Target, a DUF4274 domain-containing protein from Bacillaceae: MDKQNINVLEQLLYYTDKINILSHLSKMDNPLMLHFFAANYNWNNGFDIPMAILENKTCDFGTGLLMFHYADGFRMLENPNGGTDHSLEHWGYFLNKVYHKLVNKEFKSQKISFDPGLTKVQRYKLQKINPDLPELLISQSPGVVVDIPAI

Starting minibinder, 94 residues: MSEISEEFKEKLEDFVENRENYTIEDLQDLLDDFIDELLEKEGQNESIINIRQKGGRLVRAVRNKKSDEEVKKYAEQVKEAVEEQEEKYLKSLQ

Predicted starting complex, target first:
């Protein structure tokens, strides 16, 4: 990751207002930059920005998987027949969107590997509760393992 | 709430300082147990999701055998996320 790209990410993450972040993300055509942005994102800033990453045409499957797990998609998998309640509406909407895109493979690339990192106990308990869960959601995604910078 | 968060931060610091005594599964369990406790008391919210993200980054750094300096940086980010969550929670009580 070159120094210029890290500086761009730092500016977007910490020194740019939401409207300008969304504008920049809509034009971003570098899947690794999207992945690093998603990995460093402060979720206290809401779900509009993660949604924009997800809807960017260059968003990698591994970035989708990262956001699914970082947004605590494990909770969704533990409760396969539960809906989102009203207090969690934005979270539920985002997770359902990511889930749909991951399961239906609606990403144009699988170049960046992400490992959800579930323990054997977590996998066992989840598969017991949700025996029909798609394995791809709890497995390392295809692609190159990348060094995510701490920004 | 602050007791639980302080206990978590102490355990995290112990993990970082004494990594040879722990497995990656120990770190994952520490994070999951803390997040579960927050979820039980508050329900899912953006601050808890932020802690999950920073925790995931720390776990990944440890799994990929990053330097002690990098692991400490990620651990500091987890602690910052916890402190942000505490601040928001206390404000919600006023």
């Amino acid at each position: 990751m070159d120094k210029q790209n890290i500086n761009v990410l730092e500016q977007l993450l910490y020194y740019t207002d939401k409207i300008n972040i969304l504008s920049h993300l809509s034009k971003m055509d570098n899947p690794l930059m999207l992945h690093f942005f998603a990995a460093n994102y402060n979720w206290n800033n809401g779900f509009d920005i993660p949604m924009a990453i997800l809807e960017n045409k260059t968003c990698d499957f591994g970035t989708g998987l990262l956001m699914f797990h970082y947004a605590d998609g494990f909770r969704m998998l533990e409760n396969p027949n539960g809906g989102t309640d009203h207090s969690l509406e934005h979270w539920g909407y985002f997770l359902n969107k990511v889930y749909h895109k991951l399961v239906n493979k609606e990403f144009k690339s699988q170049k960046i590997s992400f490992d959800p990192g579930l323990t054997k106990v977590q996998r066992y308990k989840l598969q017991k509760i949700n025996p029909d869960l798609p394995e791809l959601l709890i497995s390392q995604s295809p692609g190159v393992v990348v060094d995510i910078p701490a920004i | 709430m602050s007791e639980i968060s302080e206990e978590f931060k102490e355990k995290l610091e112990d993990f970082v300082e004494n990594r040879e005594n722990y497995t990656i599964e120990d770190l994952q369990d520490l994070l999951d147990d803390f997040i579960d406790e927050l979820l039980e008391k508050e329900g899912q919210n953006e601050s808890i999701i932020n802690i999950r993200q920073k925790g995931g980054r720390l776990v990944r750094a440890v799994r990929n055998k990053k330097s002690d300096e990098e692991v400490k940086k990620y651990a500091e980010q987890v602690k910052e996320a916890v402190e942000e969550q505490e601040e928001k929670y206390l404000k919600s009580l006023q």

The binder's helix 3 lies against target residues Ala38 to Asn44, Phe47, Tyr70 and Trp91. Helix 2 reaches the target's Arg75 and Gln122, while helix 4 meets its Asn42 and Ala150. All structures and binding effects here are predicted, not measured. Each mutant is compared with the template, the best design so far.

Problem: Binder Lys88, in helix 4, only grazes target Asn44. Does K88E disrupt association with the target?

Solution: No, predicted association is essentially unaffected, and the template stays. Glu88 also just brushes Asn44, suggesting that charge matters little here.

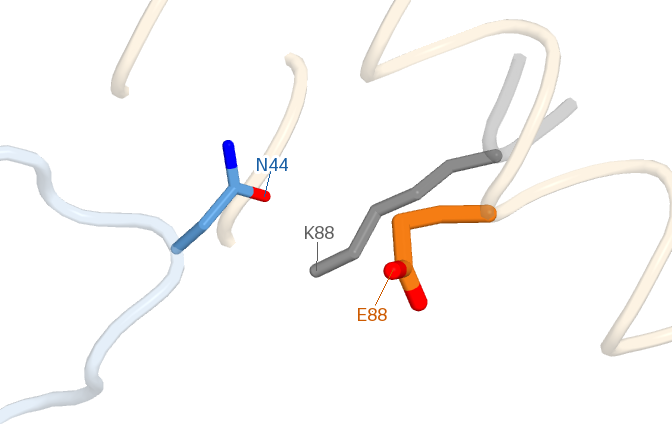
K88E, with the old side chain in gray, the new one in orange and target Asn44 in blue. Here and below, any dashes link polar atoms that lie close in one sampled model; the discussion ignores those that don't recur across predictions.

Problem: Binder Ser47, in helix 3, hydrogen-bonds to target Asn44. What does S47A do to binding?

Solution: It strengthens predicted binding, and this mutant becomes the template. Ala47 bonds to Asn44 through its backbone, and binder Arg57 gains a hydrogen bond to the target's Ile148 backbone. The hydroxyl seems dispensable, and alanine may steady the helix.

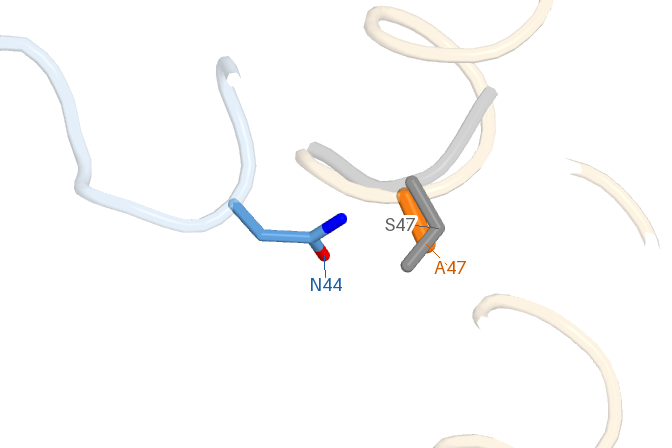
S47A beside target Asn44.

Problem: Binder Asn45, in a loop, has only marginal contact with target Leu88. Predict the outcome of N45A on complex formation.

Solution: Complex formation is predicted to be disfavoured. Ala45 remains at the fringe of Leu88, but binder Asp36 loses its salt bridge to target Arg75, and binder Arg57 its bond to target Ile148. Local contacts do not explain this; asparagine may help shape the loop.

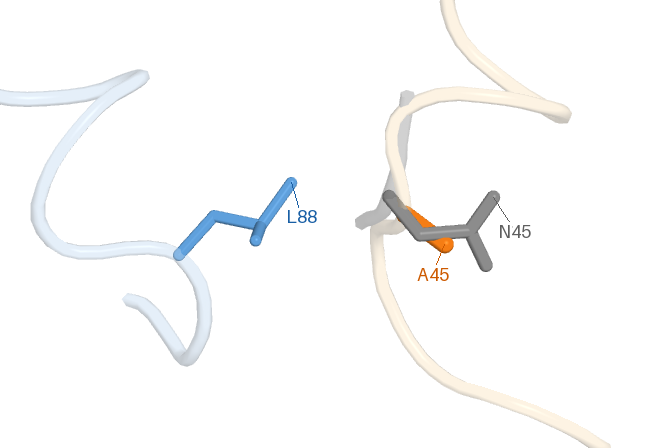
N45A beside target Leu88.

Problem: Binder Gln53, in helix 3, hydrogen-bonds to the backbone of target Ala38, Ala39 and Tyr41 and rests against Trp43 and Tyr70. True or false: Q53L makes the design a weaker binder.

Solution: True, it is predicted to become far weaker. The mutant cannot be placed reliably on the target. Leucine probably leaves the target's backbone groups without the polar partner that glutamine's amide supplies.

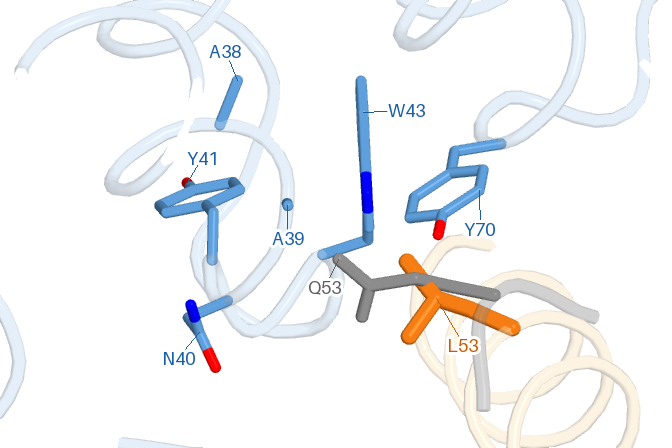
Q53L among target Ala38, Ala39, Tyr41, Trp43 and Tyr70.

Problem: Binder Gln44, in a loop, hydrogen-bonds to target Asp72, bonds through its backbone to Ser87 and lies against Trp91. Does Q44S disrupt association?

Solution: Yes, association is predicted to suffer. Ser44 merely skims target Ser87 and Leu88. The bonds from binder Ala47 to target Asn44 and from binder Gln53 to target Tyr41 also disappear. Serine is probably too short to span the gap.

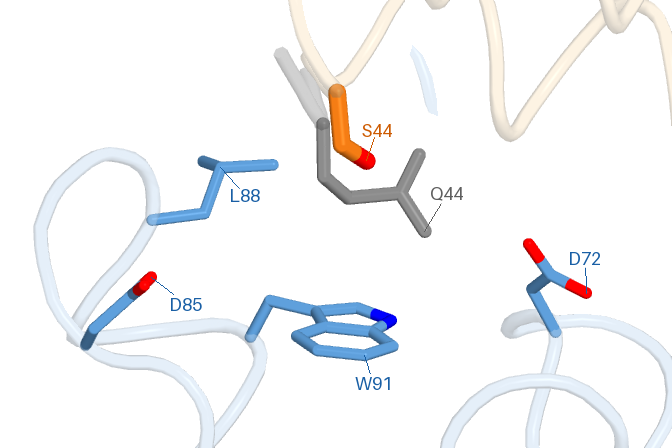
Q44S with target Asp72, Asp85, Leu88 and Trp91.

Problem: Binder Asn50, in helix 3, sits against target Asn42 and hydrogen-bonds to the Trp43 backbone. What does N50Y do to binding?

Solution: It weakens predicted binding. Tyr50 presses against Asn42 and Trp43 but lacks the backbone bond, a loss that ring packing apparently cannot repay.

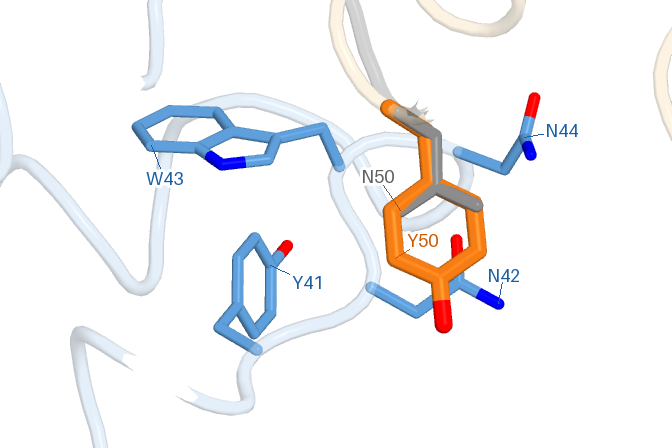
N50Y with target Tyr41, Asn42, Trp43 and Asn44.

Problem: The template retains Asn50, with its contacts to target Asn42 and the Trp43 backbone. Predict the outcome of N50W on complex formation.

Solution: Complex formation is predicted to be strongly disfavoured. Trp50 leans on target Tyr41 and Asn42, again without the backbone bond. Binder Gln53 loses its bond to Tyr41, and binder Lys73 its packing against target Ala150. Both aromatic substitutions suggest that this spot suits a small polar side chain.

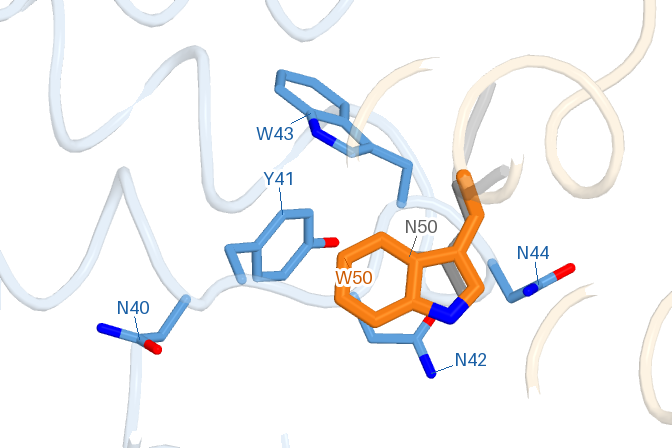
N50W with target residues Asn40 to Asn44.

Problem: Binder Arg57, in helix 3, lies against target Tyr70 and hydrogen-bonds to Asn40 and the backbone of Ile148 and Pro149. True or false: R57K makes the design a weaker binder.

Solution: True, it is expected to become weaker. Lys57 keeps the Asn40 and Tyr70 contacts and adds a bond to the target's Ala39 backbone, but releases Ile148 and Pro149. Binder Ala47 also loses its bond to target Asn44. Since charge is preserved, arginine's reach and branched hydrogen-bonding tip probably matter.

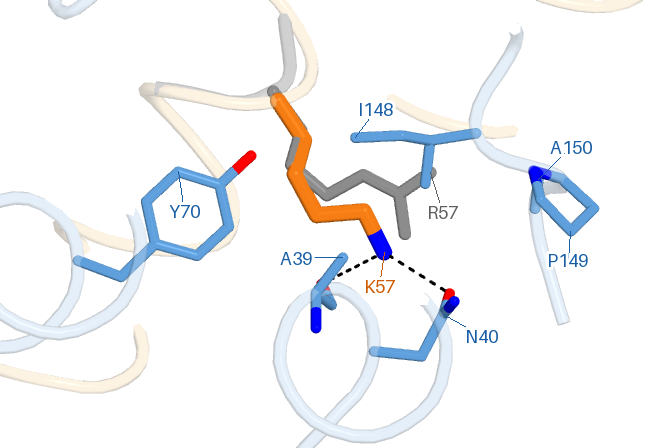
R57K with target Ala39, Asn40, Tyr70, Ile148 and Pro149.

Problem: In the current template, Lys88 of helix 4 hydrogen-bonds to target Asn44. Does K88G disrupt association?

Solution: Yes, modelled association is impaired. Gly88 makes no lasting contact with the target. Because glutamate is tolerated here in the starting design, the cost may come from having no side chain, or a looser helix, rather than from losing positive charge.

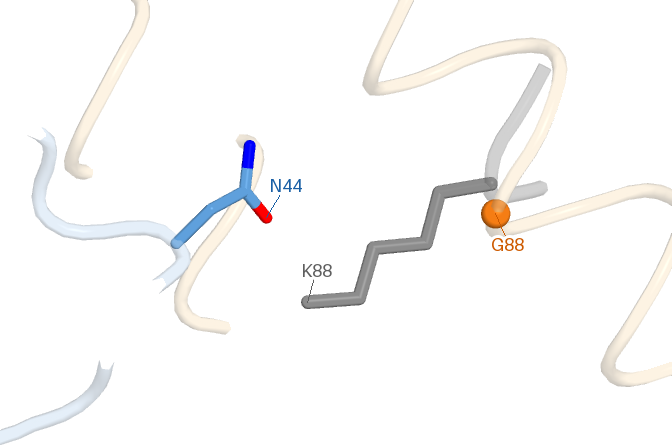
K88G beside target Asn44.

Problem: Binder Glu84, in helix 4, hydrogen-bonds to target Asn42. What does E84K do to binding?

Solution: It greatly weakens predicted binding, and no dependable bound arrangement emerges. Glutamate can accept a hydrogen bond from asparagine whereas charged lysine cannot, which may explain the loss.

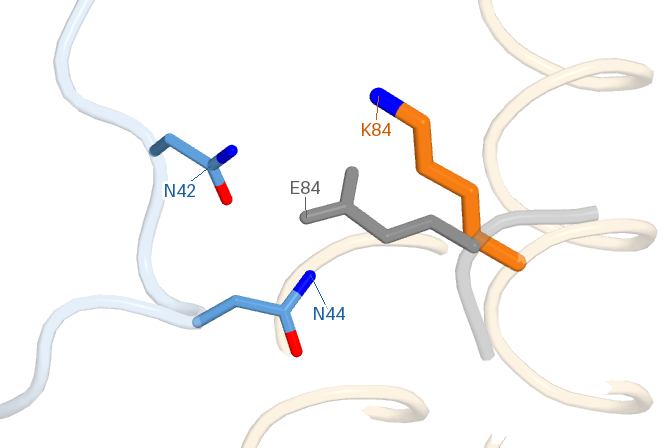
E84K with target Asn42 and Asn44.

Problem: Binder Lys54, in helix 3, lightly brushes target Asn40 and Tyr41. Predict the outcome of K54L on complex formation.

Solution: Complex formation is predicted to be disfavoured. Leu54 has no persistent target contact. Binder Arg60 settles against target Tyr70 but loses its bond to the Asp115 backbone, while binder Arg57 loses its bonds to target Ile148 and Pro149. The effect seems indirect, passing through neighbours along the helix.

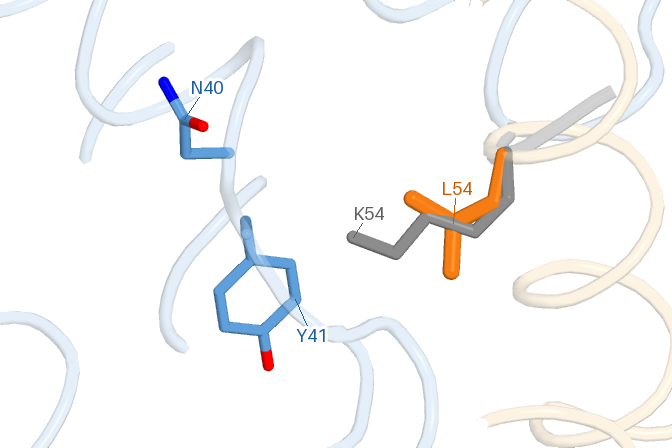
K54L with target Asn40 and Tyr41.

Problem: Binder Arg60, in helix 3, rests on target Phe114 and hydrogen-bonds to the backbone of Asp115 and Pro116. True or false: R60E makes the design a weaker binder.

Solution: False, it is predicted to become far stronger, and this mutant is the new template. Glu60 trades those contacts for a hydrogen bond to target Tyr70. Binder Arg57 gains packing against target Ile148 but loses its bond to Asn40, and binder Glu84 now nestles against target Asn44. A carboxylate is a good partner for a tyrosine hydroxyl, and it may also help position Arg57, one helical turn away.

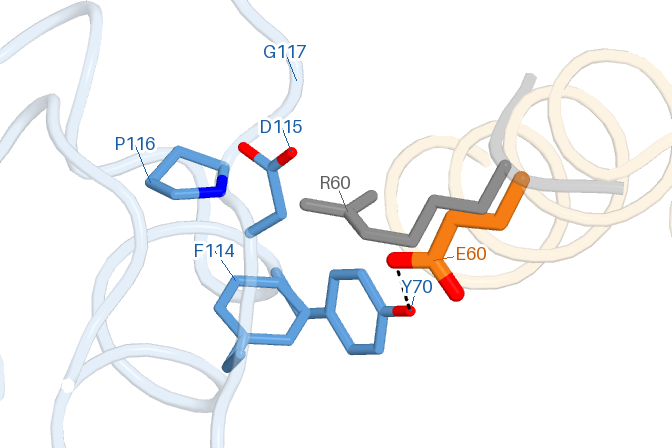
R60E with target Tyr70, Phe114, Asp115 and Pro116.

Problem: Binder Leu39, in helix 2, lies against target Arg75. Does L39V disrupt association?

Solution: No, association is predicted to be promoted, and the substitution joins the template. Val39 still meets Arg75, and binder Asp32 regains the hydrogen bond to target Gln122 seen in the starting design. The smaller side chain may let helix 2 sit more comfortably.

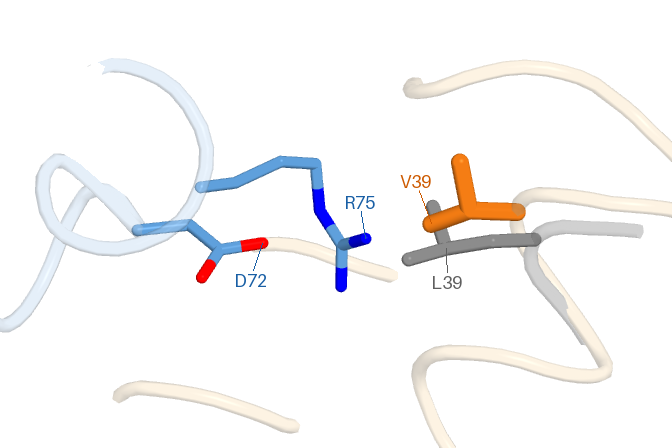
L39V with target Asp72 and Arg75.

Problem: Binder Ala75, in helix 4, makes no sustained contact with the target. What does A75G do to binding?

Solution: Nothing notable; predicted binding holds steady, and the template keeps alanine. Gly75 is likewise out of contact, and this part of the helix apparently tolerates the added flexibility.

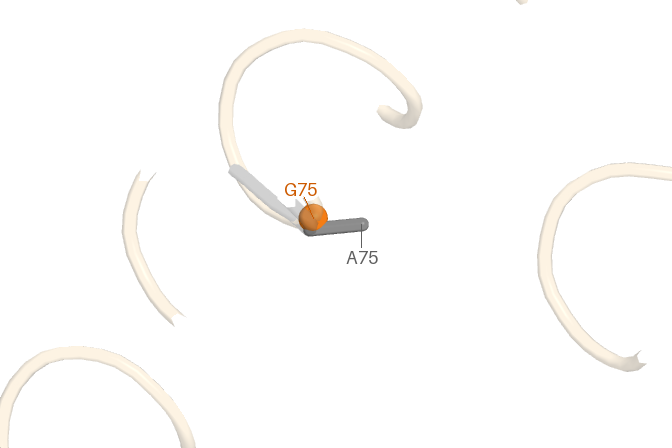
A75G, with no target residue near enough to draw.

Problem: Binder Asp32, in helix 2, hydrogen-bonds to target Gln122. Predict the outcome of D32T on complex formation.

Solution: It is predicted to leave complex formation about the same, so the template stands. Thr32 only grazes Gln122. Binder Arg52 gains a bond to the target's His69 backbone and escapes the like charge of Arg75, but loses its salt bridge to Asp72. These changes may cancel, or the Gln122 bond may contribute little.

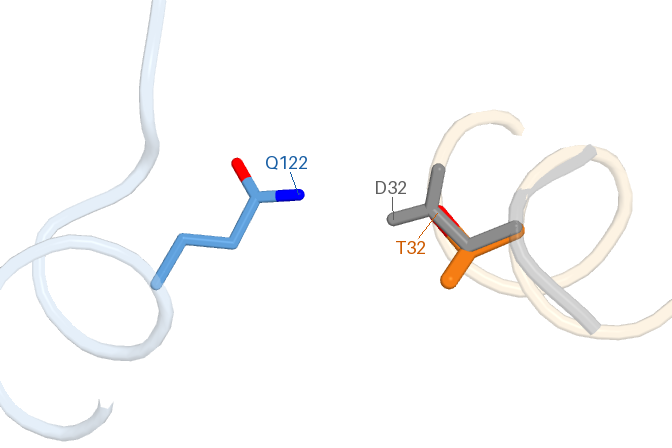
D32T beside target Gln122.

The best design carries L39V, S47A and R60E and is predicted to bind far better than the start, with a confidently modelled interface: MSEISEEFKEKLEDFVENRENYTIEDLQDLLDDFIDELVEKEGQNEAIINIRQKGGRLVEAVRNKKSDEEVKKYAEQVKEAVEEQEEKYLKSLQ

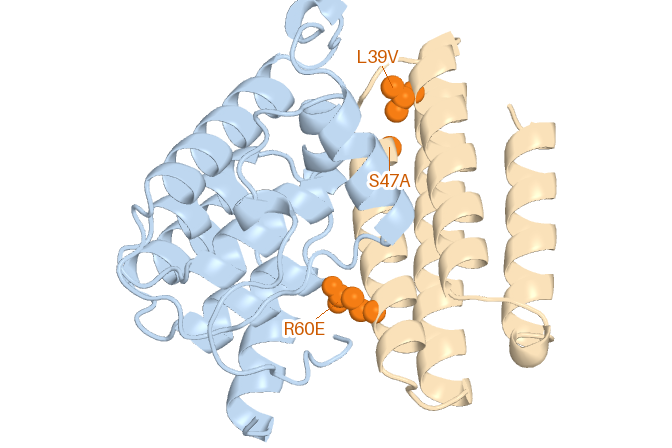
The final complex, with the target in pale blue, the binder in pale orange and the side chains that differ from the start as orange spheres.

The predictions favour a binder whose helix 3 meets this target with well-fitted polar groups. Gln53 and Asn50 supply amides to the target backbone between Ala38 and Trp43, Arg57 reaches the backbone of target Ile148 and Pro149, and Glu60 pairs with target Tyr70. On the flanks, binder Gln44 provides the length to reach target Asp72, and binder Glu84 offers an acceptor to target Asn42. Binder Ile49 covers the target's hydrophobic Trp43, Phe47, Ala71 and Trp91, although no mutant tests its role. Compact nonpolar residues are favoured at binder positions 39 and 47.

The predictions argue against leucine at binder position 53, bulky rings at 50, positive charge at 60 or 84, shorter side chains at 44 or 57, and glycine at 88. They also favour keeping binder Asn45 and Lys54, which seem to support the interface while hardly touching the target.